A tryptophan in a loop near the C-terminus was the most distinctive residue of the site, which also spanned hydrophobic strands and acidic loops. The target was the PRC barrel domain of ribosome maturation factor RimM from Neisseria gonorrhoeae, and the binder was an antibody Fv. All structures and binding effects here were computed, not measured.

Target: EDEYYWADLVGMTVVNKDDTVLGKVSNLMETGANDVLMIDGEHGQILIPFVSQYIETVDTGSKTITADWGLDY

Starting design: VH: QVQLQESGPGLVKPSETLSLTCTVSGSISKEDRWHWVRQPPGKGLEGLGVIFGGDIAFYNSALMSRVTISKDNSKSQVSLKMSSLTAADTAVYYCARTYGYRGMDVWGQGTTVTVSS VL: DIQMTQSPSSLSASLGDRVTISCSASQGINRYLNWYQQKPDGTVKLLIYYTSKLQSGVPSRFSGSGSGTDYTLTISSLQPEDIATYYCQQSLSPPLTFGGGTKLEIK

A model of the two together, with the target as the first chain:
Amino acid sequence: EDEYYWADLVGMTVVNKDDTVLGKVSNLMETGANDVLMIDGEHGQILIPFVSQYIETVDTGSKTITADWGLDY
Amino acid sequence: QVQLQESGPGLVKPSETLSLTCTVSGSISKEDRWHWVRQPPGKGLEGLGVIFGGDIAFYNSALMSRVTISKDNSKSQVSLKMSSLTAADTAVYYCARTYGYRGMDVWGQGTTVTVSS
Amino acid sequence: DIQMTQSPSSLSASLGDRVTISCSASQGINRYLNWYQQKPDGTVKLLIYYTSKLQSGVPSRFSGSGSGTDYTLTISSLQPEDIATYYCQQSLSPPLTFGGGTKLEIK
């Protein structure tokens, strides 16, 4: 993962690998080395660690984060 | 389908370190988050902390100097260590799971820990 | 940490009664509020998440509402199996904090 400033991530749209919109980044929980994205979604908050295990791409041009994150409807 | 079972010592001496294990059975997802929650006798529920994938953990601020939560995916286990025990740490200890945007939707049965000299 | 205050701390009601339990947060929690039921044997289960969404398997007599700092759990018609202690919990940010609990008894 490339390093990103916190302010650059807030407001980005998060989608999963199936192009389903998970929500928008509202805030981060900082741990120093690794942060957790706080995502406001239609059905509630989703918390995704900002690490390569979960984060596929971060496209600052389109303001889109693609996450490897399954939904259980 | 997911089941949680806490295990560890029932009686521990003051100043020692508590070690508890939560064994997870059934379907496990990388989206799962694992919590430890305790309940002192006659009192309410108190969250101790949560561990995410990537071994990222957040702790109750009053206890964070004494609490460590870890997990071992190969054994399907989540562990709690709490140092410098006092009688105030006597409680039932629960592990619990959060999936996605839901609350703690799966709970263990709890294990009683008594801290006594 | 966000403090959660529940009222009442205990409640006695008759079968069939409508029961209302209140939960107040020390700051706005944007509807990130869950409700849990703890049976007398210590078993805990999730009832409601995100203020008003029923967990799978929870009877429809349970409902939740609220916004900002103030939230409510309602049981529309009290049943014998509803004897329990009820906890609210904010899920806006860790550490996740619980209310002090409301013990519900049947008179």

Binder residues carry H: or L: for the heavy or light chain, numbered sequentially along each chain. Target residues have no prefix.

Round 1 made H:R33Y in CDR-H1, where the arginine had rested against L47. The variant's predicted binding was judged better than the starting design's. The tyrosine kept that contact, hydrogen-bonded to the L47 backbone and reached W69. A ring with a polar tip probably suited this hydrophobic patch with its accessible backbone. The variant became the running best.

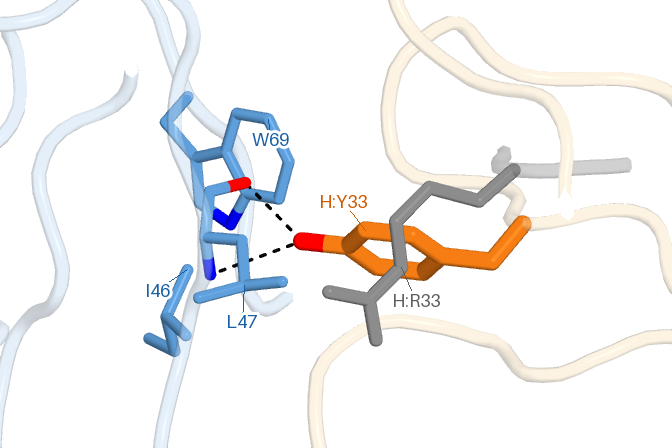
H:R33Y beside L47 and W69, with the old side chain gray, the new one orange and target residues blue. Each close-up shows one of several predicted models, with close polar atoms joined by dashes; a bond that most other predictions lack is treated as absent in the text.

Round 2 paired H:Y33R, at the contact with L47 and W69, with H:G100F in CDR-H3, where glycine had grazed Q45. The modelled hold was far looser. Arginine retained only its L47 packing, and the phenylalanine's new contacts from W69 to D72 did not compensate and may have added strain.

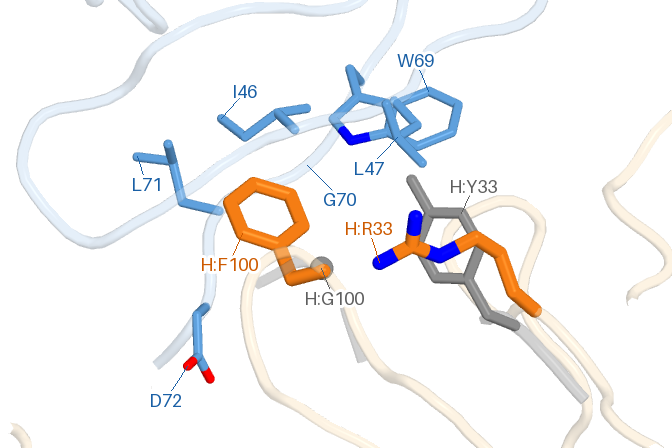
H:G100F and H:Y33R near L47 and the W69 to D72 loop.

Round 3 combined H:K30L and H:Y33F. The lysine had touched Y54 and formed a salt bridge with D68, while the tyrosine had bonded to the L47 backbone. The predicted outcome was a large loss, with no reliable pose. Both mutations removed polar groups, and either could have been responsible.

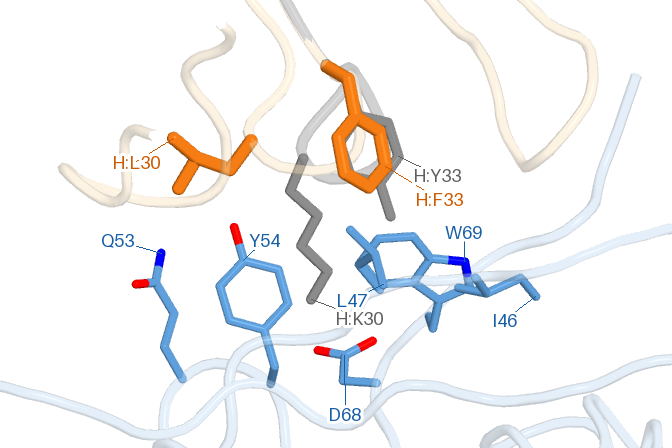
H:K30L and H:Y33F laid onto the earlier pose, near L47, Y54 and D68.

Round 4 tried L:Y50V and L:P94I. The CDR-L2 tyrosine had lain against H43 and G44, and the CDR-L3 proline against M29 and L47. Predicted binding was judged much worse. The pose shifted: valine made no lasting contact, while isoleucine met M29 and T31 and formed a backbone bond with E30. The original residues may have helped seat the light chain.

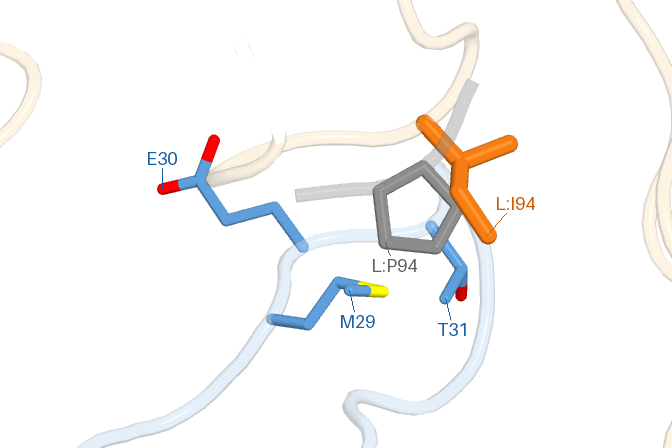
L:P94I near M29, E30 and T31, with the old binder laid onto the new pose.

Round 5 made H:E31K and H:G54R. The glutamate had contacted W69 and bonded to the G70 backbone, and the CDR-H2 glycine had brushed Y54. The computed hold was far looser, and the binder could not be placed with confidence. Adding positive charge was evidently not enough, even on this acidic target.

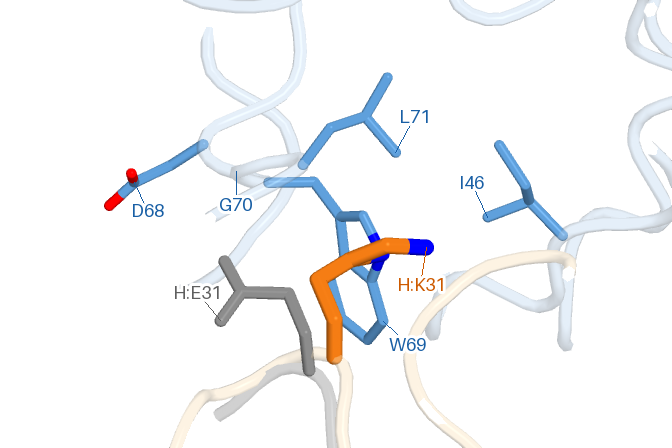
H:E31K near D68, W69 and G70.

Round 6 joined H:G54P, at that same glycine, to H:T98R, at a CDR-H3 threonine with no stable target contact. The outcome for predicted engagement was an improvement. Proline settled against P49 and arginine bonded to the Q45 backbone. A stiffer loop, the added bond or both may have helped. Both mutations were carried forward.

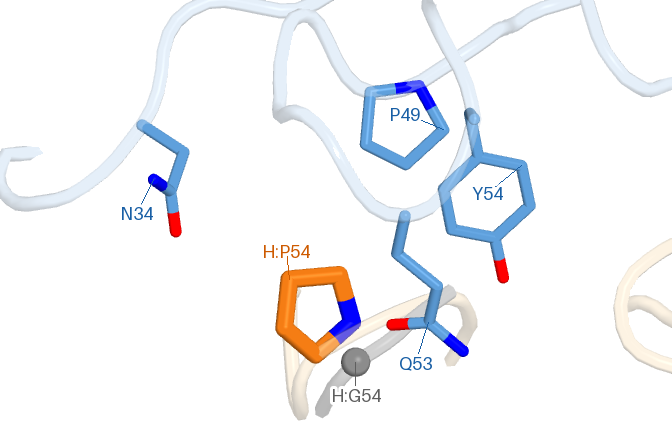
H:G54P near P49, Q53 and Y54.

Round 7 tested H:F52G and H:R102F. The phenylalanine had covered V36, L47 and P49, and the arginine had formed a salt bridge with D72. Predicted binding was judged much worse, and no dependable pose emerged. Losing hydrophobic cover or the charge pair could each explain this.

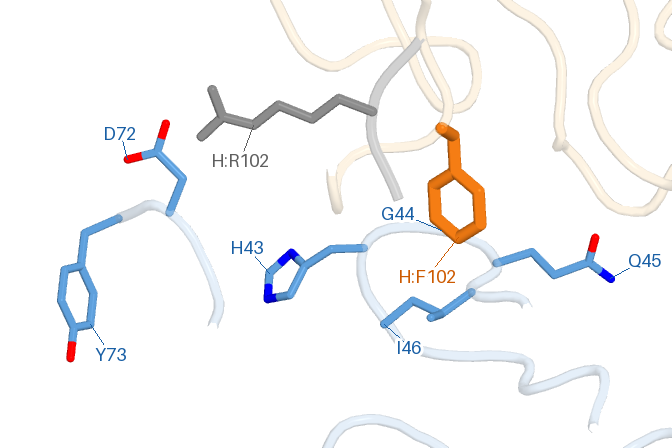
H:R102F laid onto the earlier pose, near D72 and Y73.

Round 8 brought H:S29Y and H:Y99R. The serine had made no consistent contact, while the tyrosine had touched D72 and bonded to the G70 backbone. The modelled hold was tighter. Both new side chains met Y73, and H:E31 gained packing and a hydrogen bond there too. Enclosing this terminal aromatic residue probably helped, though neither mutation was isolated. The pair entered the running best.

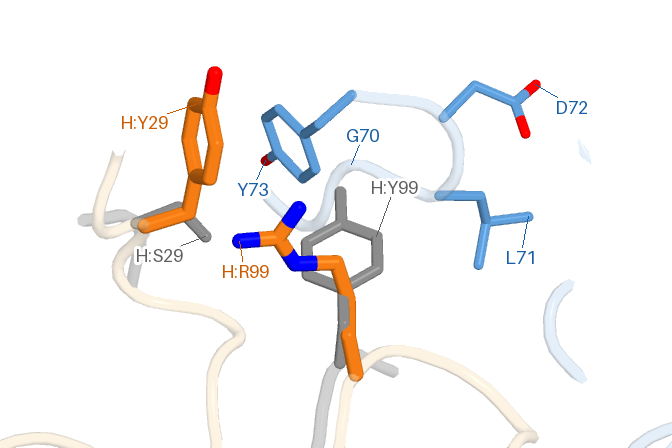
H:Y99R and H:S29Y around D72 and Y73.

Round 9 made L:L92R in CDR-L3, where leucine had bonded to Q45 through its own backbone. Predicted engagement was about unchanged. Arginine kept the bond, which apparently did not need a particular side chain, and the mutation was not retained.

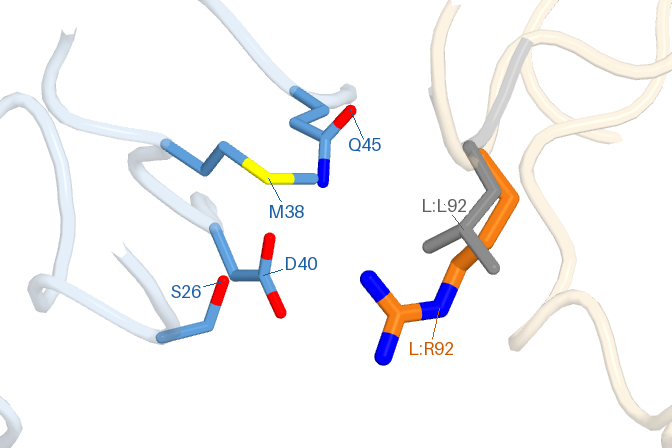
L:L92R near M38, D40 and Q45.

Round 10 combined H:F52L and H:I56V. Both original residues had touched V36 and P49, and the phenylalanine also L47. Predicted binding was judged worse. Leucine gained a backbone bond to Y54 but lost P49, valine lost V36, and H:P54 also left P49. The smaller side chains probably covered the patch less fully.

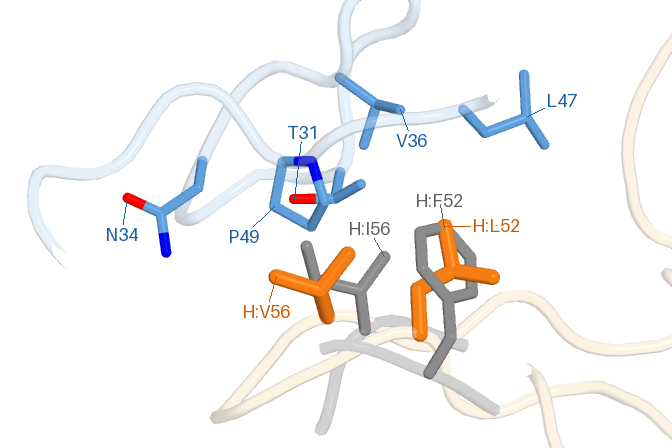
H:F52L and H:I56V over V36, L47 and P49.

Round 11 tried L:Y32F in CDR-L1, whose tyrosine had hydrogen-bonded to D40 and lain against D40, G44 and Q45. The computed hold was neither tighter nor looser. Phenylalanine preserved the packing without the bond, suggesting that the hydroxyl added little. The running best kept its tyrosine.

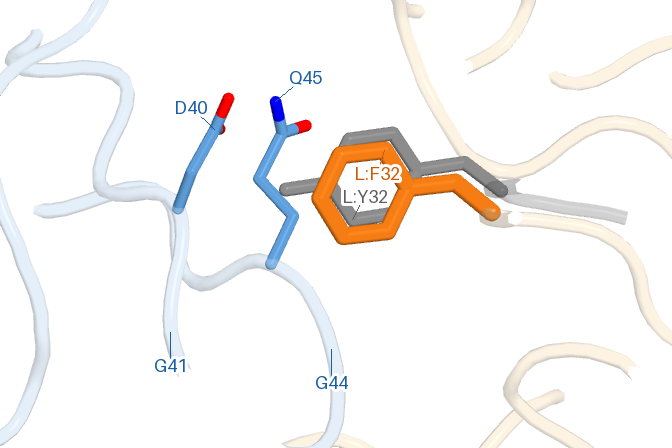
L:Y32F beside D40, G44 and Q45.

Round 12 paired H:Y33I, at the L47 and W69 contact, with H:Y101L. This CDR-H3 tyrosine had bonded to the L22 backbone and touched H43 through I46, plus L71. The predicted outcome was a large loss. Isoleucine only skimmed L47, and leucine lost L22 and Q45. Neither aliphatic side chain could supply tyrosine's reach or hydroxyl, a likely cause.

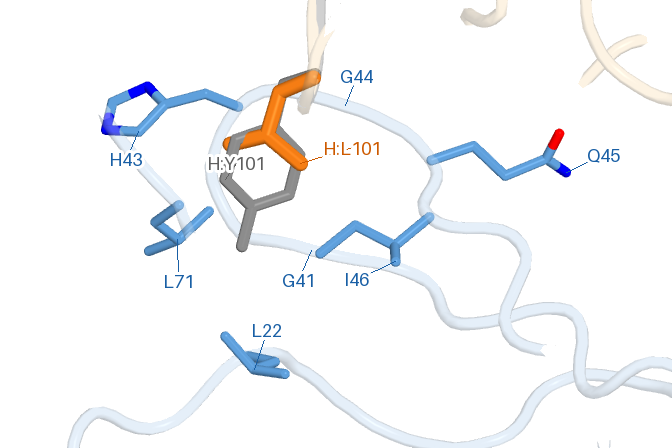
H:Y101L near L22, H43, Q45, I46 and L71.

Round 13 made H:F52W and H:P54A. Both old residues had met P49, with the phenylalanine also on V36 and L47. Predicted binding was judged much worse. Tryptophan reached W69 and bonded to the L47 backbone, and alanine engaged Y54, but both lost P49. H:Y33 also lost W69, so the larger ring may have crowded it.

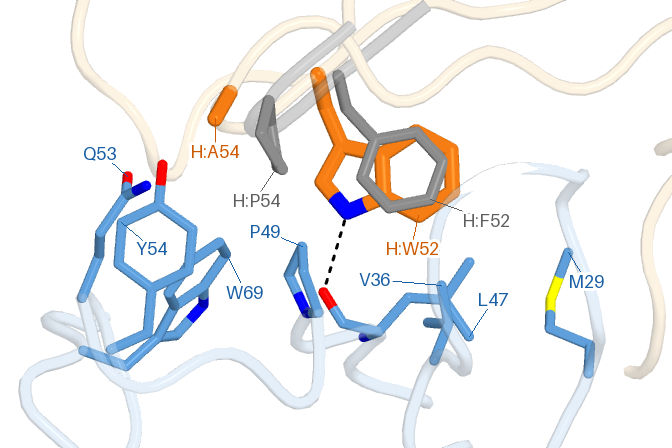
H:F52W and H:P54A near L47, P49, Y54 and W69.

Round 14 tested L:L92G, at the leucine whose backbone bonded to Q45. The modelled hold was about the same. Glycine lost the bond and only brushed M38 and Q45, implying that this position contributed little. Leucine stayed.

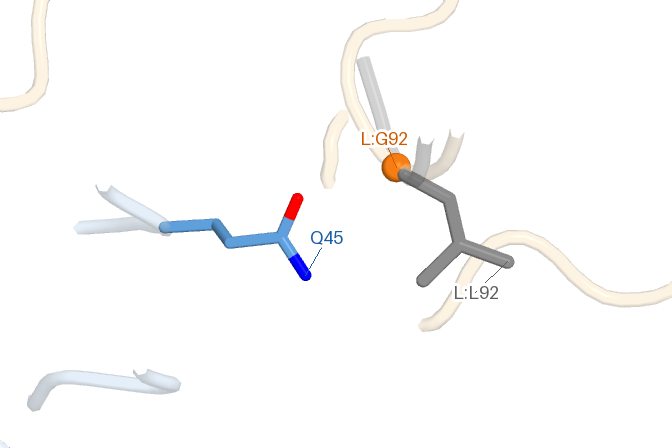
L:L92G beside Q45.

Round 15 combined H:Y101L, at the tyrosine reaching L22, H43 through I46 and L71, with L:S93A, at a serine grazing M38 and Q45. The outcome for predicted engagement was a loss. Alanine's contacts matched serine's, whereas leucine gave up L22, Q45 and L71, making it the likelier cause. The steeper fall in round 12 suggested that H:Y33I had carried its own cost.

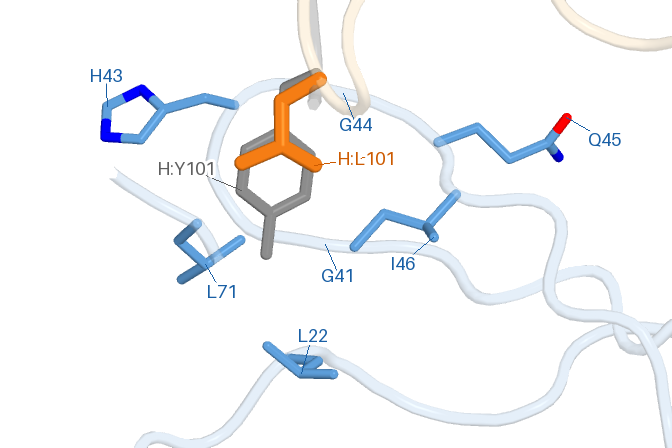
H:Y101L near L22, Q45, I46 and L71.

Round 16 made H:I56G, where isoleucine had rested on V36 and P49. Predicted binding was judged worse. Glycine left both and scarcely reached T31. As this mutation stood alone, it supported the value of hydrophobic bulk here.

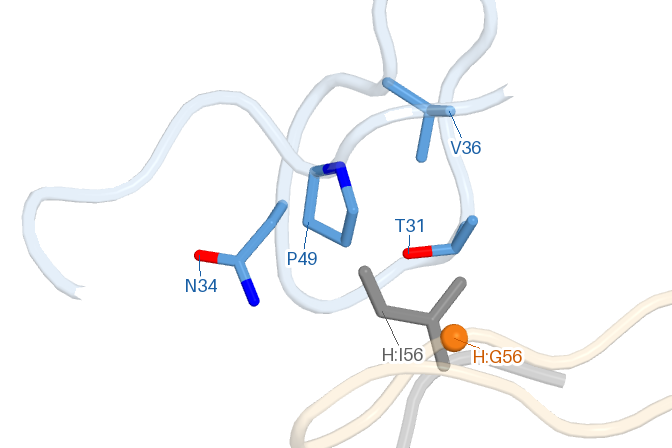
H:I56G near T31, V36 and P49.

The overall best was the round 8 design, carrying H:S29Y, H:R33Y, H:G54P, H:T98R and H:Y99R. Its predicted binding was far better than the start's and its modelled interface was confident, although H:R98 and H:R102 no longer showed steady target contacts.

Final design: VH: QVQLQESGPGLVKPSETLSLTCTVSGSIYKEDYWHWVRQPPGKGLEGLGVIFGPDIAFYNSALMSRVTISKDNSKSQVSLKMSSLTAADTAVYYCARRRGYRGMDVWGQGTTVTVSS VL: DIQMTQSPSSLSASLGDRVTISCSASQGINRYLNWYQQKPDGTVKLLIYYTSKLQSGVPSRFSGSGSGTDYTLTISSLQPEDIATYYCQQSLSPPLTFGGGTKLEIK

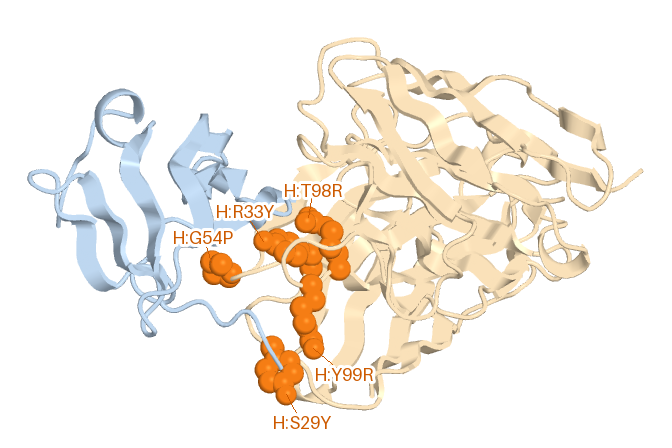
The final complex, with the target pale blue, the binder pale orange and side chains that differ from the start as orange spheres.

The predictions favored tyrosines that both packed and bonded to the target's backbone: H:Y33 at L47 and W69, and H:Y101 between L22, I46 and L71. They favored close hydrophobic cover of V36, L47 and P49 by H:F52, H:P54 and H:I56, and enclosure of Y73 by H:Y29, H:E31 and H:R99. H:K30 against D68, L:Y50 against H43 and G44, and L:P94 against M29 also seemed worth keeping. Only positions H:33 and H:56 among these were tested alone, so the rest remained inferences from paired mutations.

L:92 tolerated both arginine and glycine, and L:32 did not need its hydroxyl. The predictions argued against replacing H:Y33 or H:Y101, shrinking H:I56, resizing H:F52 in either direction, or adding positive charge merely because the target was acidic.